Client: The target is the Immunity MXAN-0049 protein domain-containing protein from Ahrensia sp. R2A130: MAVASYEGVPVPVDIAPDTVRLTQGGKLYDSNIFVGVPLFSERFRQAVEDIEPGVHQFLPVKVIGVDGESYSEPWWSFNICQLVDSISPELGGVYKQEWEYLREEKYEKFTWNIKSGWLPGRVPEPDDSDPYNPYTMNPSKKLAVYKDRIAGRAAWIDSRLPRTFYSDALMARIEAEGMEGFYVVHHWKEI

The starting minibinder is: MKPKIELENKKNPKESAKYLLRLLLEDYPEIKVGYDEDDPEEVADVFNELAERYVGNLSFDLQ

A model of the two together, with the target as the first chain:
């Protein structure tokens, strides 16, 4: 599982990694989530900017292949720069996960989490046997997202649940252009 | 096969290592770890050890 900032603000330009060197071959997709460098293609950047211009941070990243050669096409570190109080904990889909120990005292010995049977990094399969399968999940167990709070947005971080959200409009662009590397972890319901 | 990558920032490598370790530890708030934050080689070593253990495809090049 790759770690990304969930603060909803620009990352520091002068200290964020500006170079990604591939040390083992493999296909880069349109979306590649690495700690500190959520790496994205130019066509993804254009899709986000078409929907929500000037809101988010795209930092240029130099990509060096295993052969030592730089990639010629633009690559970007995508950092979501808006925090939205987008979910209703009362209407389902979240719980408080309590911990015996949390390193940072800013936590109240709990973190918010989603009710999901999917492990990080696994692509959910259409399967109607799992009550948390995002394709067949009972609506009463889905995240409840306020429609009016997300209107017109391409992407946001939830103020309560530190997760990346992509709007239906952004997902439609991703699908229409055949972009790769995006995995649906949870489908929500709108209220 | 998943790509493996090495991150770097040649202009501010020491501060970049600290930034990356902070981001990693935010995803794993339950980890107990001690290190000298003013020792950039130790910071990078801790990041690389935790990234190998919990992420598997990521490292940082201090220089």
């Amino acid at each position: 599982m790759a770690v990304a900032s969930y603060e909803g603000v620009p990352v520091p330009v002068d200290i964020a990694p500006d170079t990604v060197r591939l040390t083992q071959g493999g296909k880069l997709y349109d979306s590649n989530i690495f700690v500190g460098v959520p790496l994205f293609s130019e066509r993804f950047r254009q899709a986000v900017e078409d929907i929500e211009p000037g809101v988010h941070q795209f930092l240029p990243v130099k990509v060096i292949g295993v052969d030592g050669e730089s990639y010629s096409e633009p690559w970007w570190s995508f950092n979501i720069c808006q925090l939205v109080d987008s979910i209703s904990p009362e209407l389902g889909g979240v719980y408080k996960q309590e911990w015996e120990y949390l390193r940072e005292e800013k936590y109240e010995k709990f973190t918010w989490n989603i009710k999901s049977g999917w492990l990080p990094g696994r692509v959910p399969e259409p399967d109607d046997s799992d009550p948390y399968n995002p394709y067949t999940m009972n609506p009463s167990k889905k995240l409840a997202v306020y429609k009016d709070r997300i209107a017109g947005r391409a992407a946001w971080i939830d103020s309560r649940l530190p997760r990346t959200f992509y709007s239906d409009a952004l997902m439609a662009r991703i699908e229409a252009e055949g972009m790769e590397g995006f995995y649906v972890v949870h489908h929500w319901k709108e209220i | 096969m998943k790509p493996k990558i090495e991150l770097e920032n040649k202009k501010n490598p020491k501060e970049s290592a600290k930034y990356l370790l902070r981001l990693l530890l935010e995803d794993y708030p339950e980890i107990k770890v001690g290190y000298d934050e003013d020792d950039p080689e130790e910071v990078a070593d801790v990041f690389n050890e935790l990234a190998e253990r919990y992420v598997g495809n990521l490292s940082f090049d201090l220089q």

Consultant: All structures and binding outcomes here are computed, not measured.

Client: What do I5V, E8Y, E30D and I31F do to the binder in the first trial?

Consultant: Predicted affinity decreases. In the first strand, V5 keeps isoleucine's contacts with target V20, L22 and F34, but Y8 gives up glutamate's salt bridge to target R21. In the loop after the first helix, D30 still meets target W99, while F31 loses a backbone hydrogen bond to target R103. Either loss could matter, and the starting sequence remains the working design.

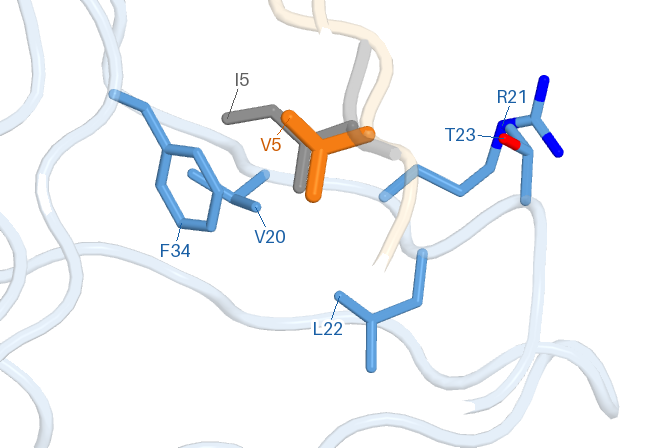
I5V beside target V20, L22 and F34, with the old side chain gray, the new one orange and target residues blue. The close-ups each come from a single predicted structure, whose polar contacts are dashed; the text goes by what most predictions agree on, which may be fewer bonds.

Client: What about P3R with L23I?

Consultant: The pair is predicted to bind far more weakly and is dropped. P3, just before the first strand, lay against target G26, and L23, in the first helix, against target S5. The variant has no reliable placement, so its contacts cannot explain the result, though losing a rigid proline may loosen the strand's entry.

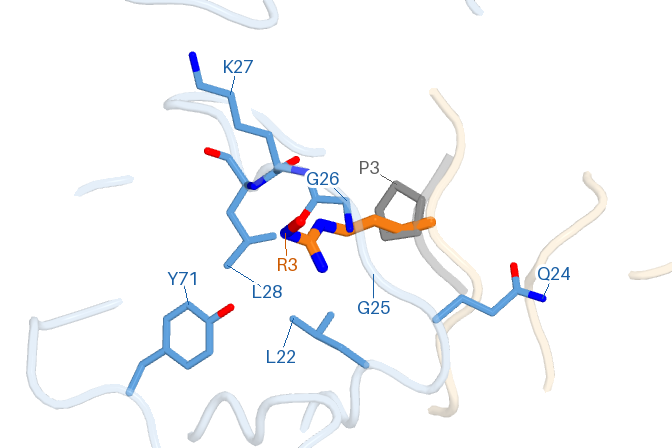
P3R near target Q24, G26 and L28.

Client: And D27E with E30L?

Consultant: Predicted affinity is essentially unchanged, so neither is kept. E27 trades contact with target V3 for a brush with target M1, and L30 leaves target W99 to graze Y101. Binder P29 also loses a backbone hydrogen bond with target R103. This edge of the interface seems to tolerate some rearrangement.

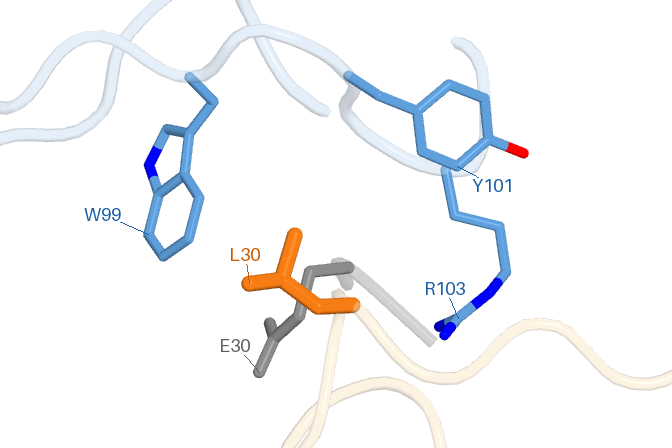
E30L near target W99, Y101 and R103.

Client: How do I5M and E6W fare?

Consultant: They are expected to reduce affinity, and the working design stands. M5 keeps its hydrophobic neighbors and also reaches target N32. W6 retains backbone pairing with target R21, but swaps the salt bridge to it for contact with target T23. As in the first trial, an acid facing that arginine is gone, a plausible cost, although hydrogen bonds elsewhere disappear too.

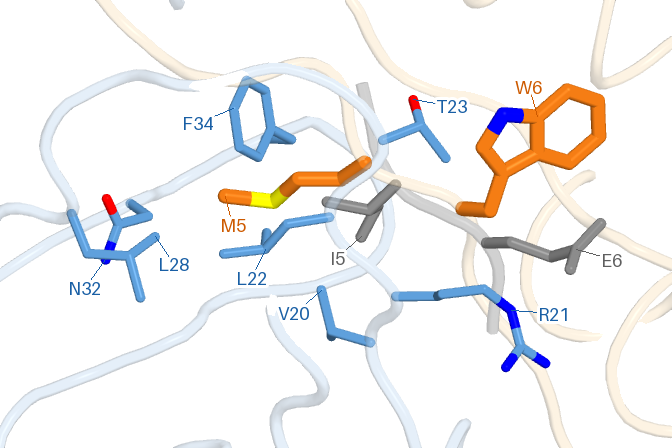
I5M and E6W near target R21, L22, T23 and F34.

Client: What happens with E15I, R22F, E26S and E30D?

Consultant: Predicted affinity decreases sharply, and the set is discarded. Along the first helix, E15 touched target I15, R22 formed a salt bridge with target E7, and E26 sat near that same negative charge. E30 rested on target W99. Losing the bridge may hurt, but with the variant's position uncertain, no single edit can be blamed.

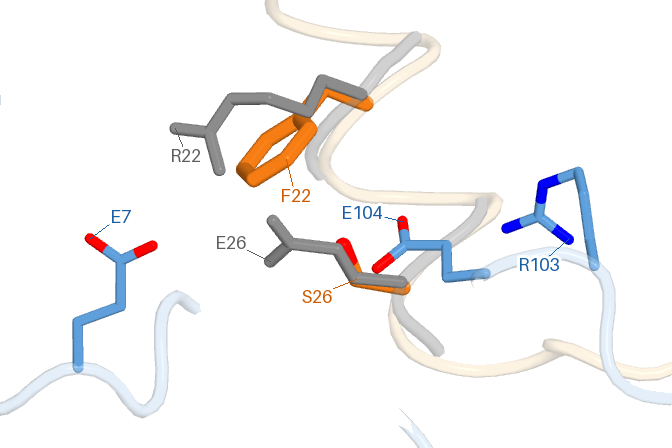
R22F and E26S near target E7, with the variant overlaid on the earlier design's pose.

Client: Take Y19F, L20Q, L23Q and L25Q.

Consultant: These helix edits are computed to be strongly unfavorable and are not kept. Y19 lay against target V11, P12, I15, A16 and P17, while the leucines met target P17, S5 and R103 respectively. No dependable complex emerges. Polar glutamines probably suit the largely nonpolar parts of this surface poorly, and the missing tyrosine hydroxyl cannot be judged separately.

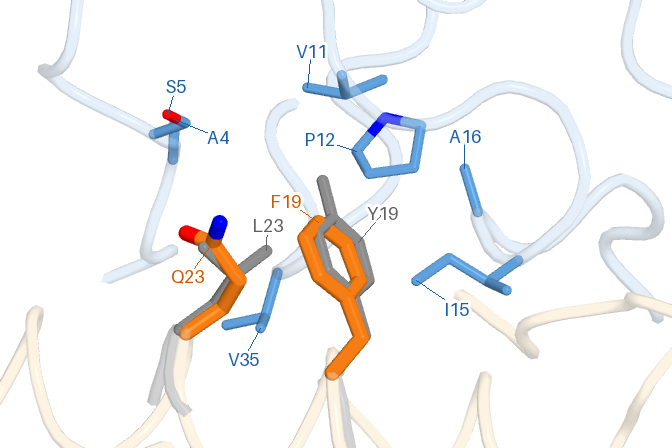
Y19F and L23Q near target A4, S5, P12 and I15, with the variant overlaid on the earlier design's pose.

Client: What comes of I5V with L23M?

Consultant: This variant is predicted to bind more tightly and becomes the working design. V5 preserves the contacts with target V20, L22 and F34, and valine is well suited to a strand. Flexible M23 meets target A4 instead of S5. The credit cannot be divided, but I5V now looks an unlikely cause of the first trial's decrease.

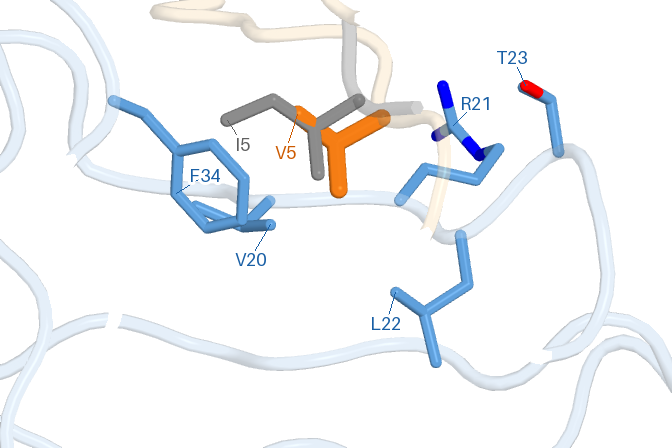
I5V among target V20, R21, L22, T23 and F34.

Client: And M23I with L62P?

Consultant: They are predicted to boost binding, and both join the working design. I23 keeps target A4 and adds V35, a good hydrophobic match for its branched side chain. Position 62, in the binder's tail, makes no lasting target contact either way, so M23I is the likelier contributor. That also casts suspicion on P3R in the second trial, which included I23.

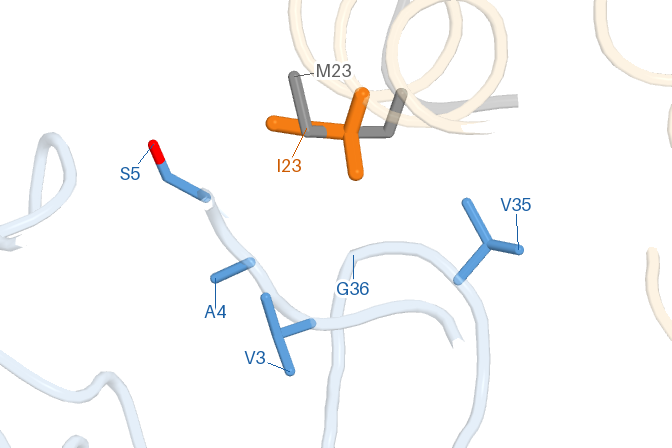
M23I near target V3, A4 and V35.

Client: How about Y19K and D27Q?

Consultant: Predicted affinity decreases steeply, so the working design stays. D27 touched target A2, and Y19 covered the target's nonpolar patch around P12 and P17. The new contacts are unknown because the placement is unreliable, but a charged, flexible lysine seems a poor substitute for a ring there.

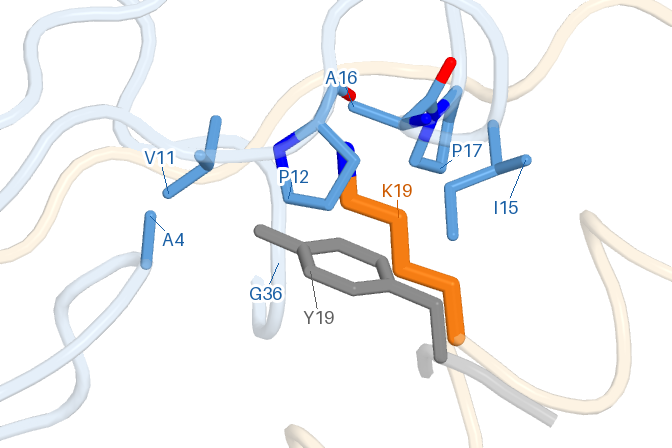
Y19K near target V11, P12, I15 and P17, with the variant overlaid on the earlier design's pose.

Client: What do Y19W and Y28D give?

Consultant: This variant is predicted to bind much more weakly and is set aside. Its position on the target is also unresolved. Y28, in the loop, only grazed target R103, whereas Y19 was extensively engaged. Phenylalanine, lysine and tryptophan have now each accompanied a large predicted loss, suggesting a specific fit for tyrosine, though none came alone.

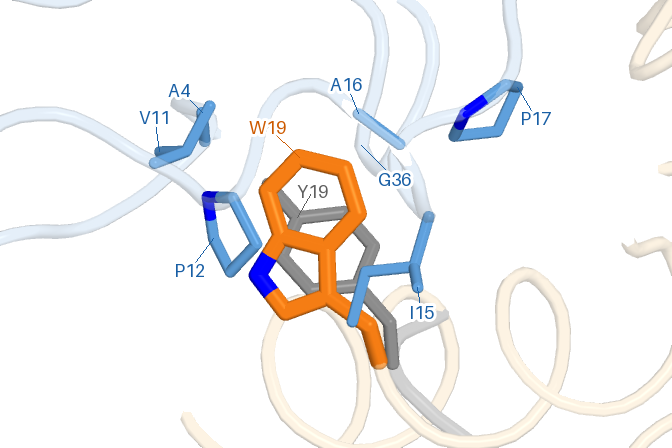
Y19W near target V11, P12, I15 and P17, with the variant overlaid on the earlier design's pose.

Client: And K2R with E30N?

Consultant: The effect is computed to be about neutral, and neither carries forward. K2 skimmed target Q24 and G25, and R2 skims only G25. N30 rests against target W99 as glutamate did, so that contact apparently needs no charge.

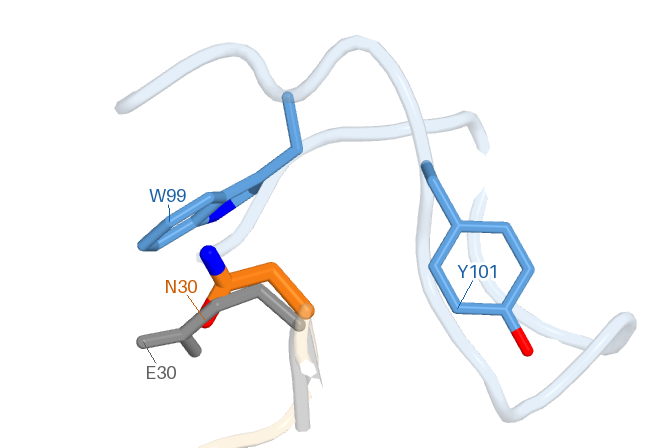
E30N beside target W99 and Y101.

Client: What about N9K and K32M?

Consultant: These loop edits are expected to reduce affinity greatly and are dropped. N9 hydrogen-bonded to the backbone of target D14 and A16, and K32 lay against target Y101. Lysine may be unable to reproduce the short amide's geometry, but without a trustworthy model of the complex that remains a guess.

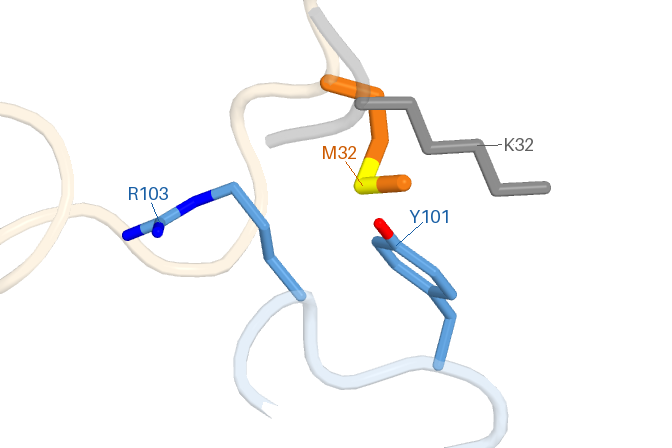
K32M near target Y101 and R103, with the variant overlaid on the earlier design's pose.

Client: How does the trial with S16T, E26A, V55F and L58V go?

Consultant: Predicted affinity increases, and all four enter the working design. In the first helix, T16 keeps serine's hydrogen bond to the backbone of target I15 and, with its extra methyl group, nestles against target I15 and P17. A26 removes the negative charge near target E7 and touches target A4. In the second helix, F55 presses against target V35, which valine only brushed, while V58 in the second strand shifts from target V35 to F34. Binder I23 loses V35, but binder P3 gains target L28 and F34. Better nonpolar coverage and less repulsion could both contribute.

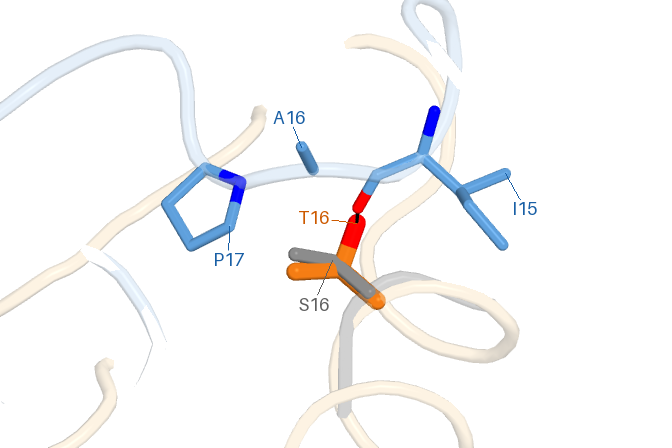
S16T beside target I15, A16 and P17.

Client: What do L7P and T16S do?

Consultant: They are predicted to diminish binding substantially, and neither is kept. P7 still contacts target P17 and V37, while S16 keeps its hydrogen bond but loses the snug fit against target I15 and P17. Since earlier working designs carried serine, proline is the stronger suspect: it lacks a backbone NH and could strain the strand that pairs with the target.

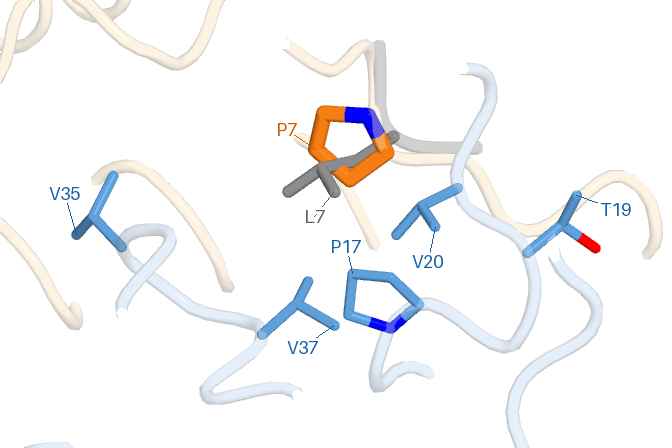
L7P near target P17, V20 and V37.

Client: And E15L with N57L?

Consultant: The pair is computed to be highly unfavorable, leaving the working design unchanged. L15 touches target I15 as glutamate did. In the loop before the second strand, N57 hydrogen-bonded to the backbone of target I33 and lay against target F34, but L57 only grazes target V35. The binder shifts, and its I23 leaves target V3 and A4. The lost polar anchor is the likelier cause.

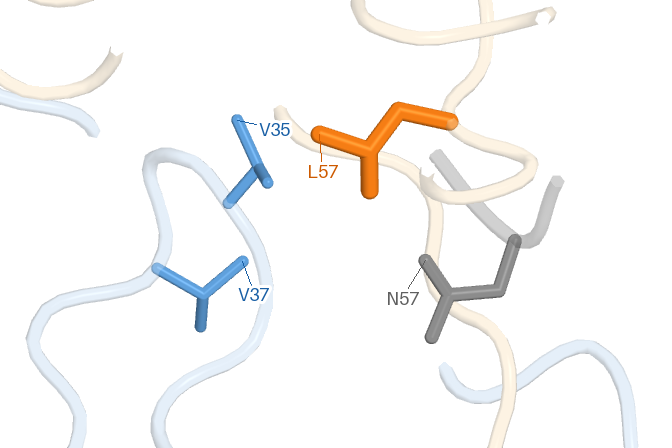
N57L near target V35 and V37, with the old binder overlaid on the new pose.

Client: Which design is best overall?

Consultant: The one carrying I5V, S16T, L23I, E26A, V55F, L58V and L62P. It is predicted to bind far more tightly than the start, with a confidently modelled interface: MKPKVELENKKNPKETAKYLLRILLADYPEIKVGYDEDDPEEVADVFNELAERYFGNVSFDPQ

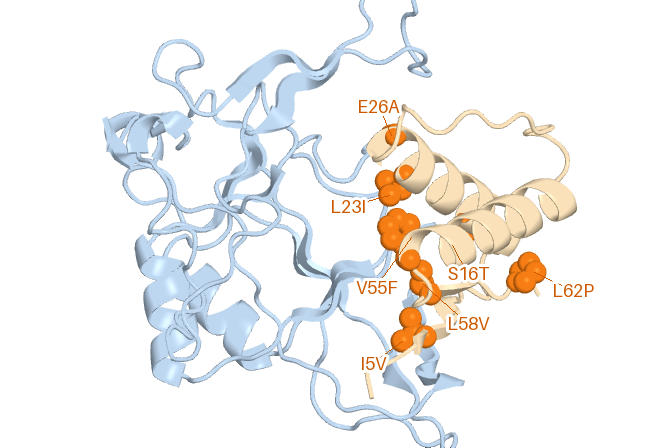
The final complex, with the target pale blue, the binder pale orange and side chains that differ from the start as orange spheres.

Client: What does this target want from a binder?

Consultant: The predictions favor a strand at binder positions 4 to 8 that pairs with the target's backbone between D18 and Q24. It carries hydrophobic V5 and L7, with glutamates at 6 and 8, although only E8 keeps its salt bridge to target R21 in the final model.

On the first helix, they favor T16, Y19 and L20 around target P17, and nonpolar I23 and A26 against target A4. Binder F55 and V58 cover target V35 and F34. Short amides at binder 9 and 57 hydrogen-bond to the target's backbone, while the binder's loop at 29 to 31 holds target R103 through backbone hydrogen bonds. Binder positions 2 and 30 look tolerant.

Because edits always came in groups, the cautions are inferences: avoid proline within the pairing strand, polar replacements for the helix's leucines, an acid near target E7, and replacing binder P3, N9, Y19 or N57.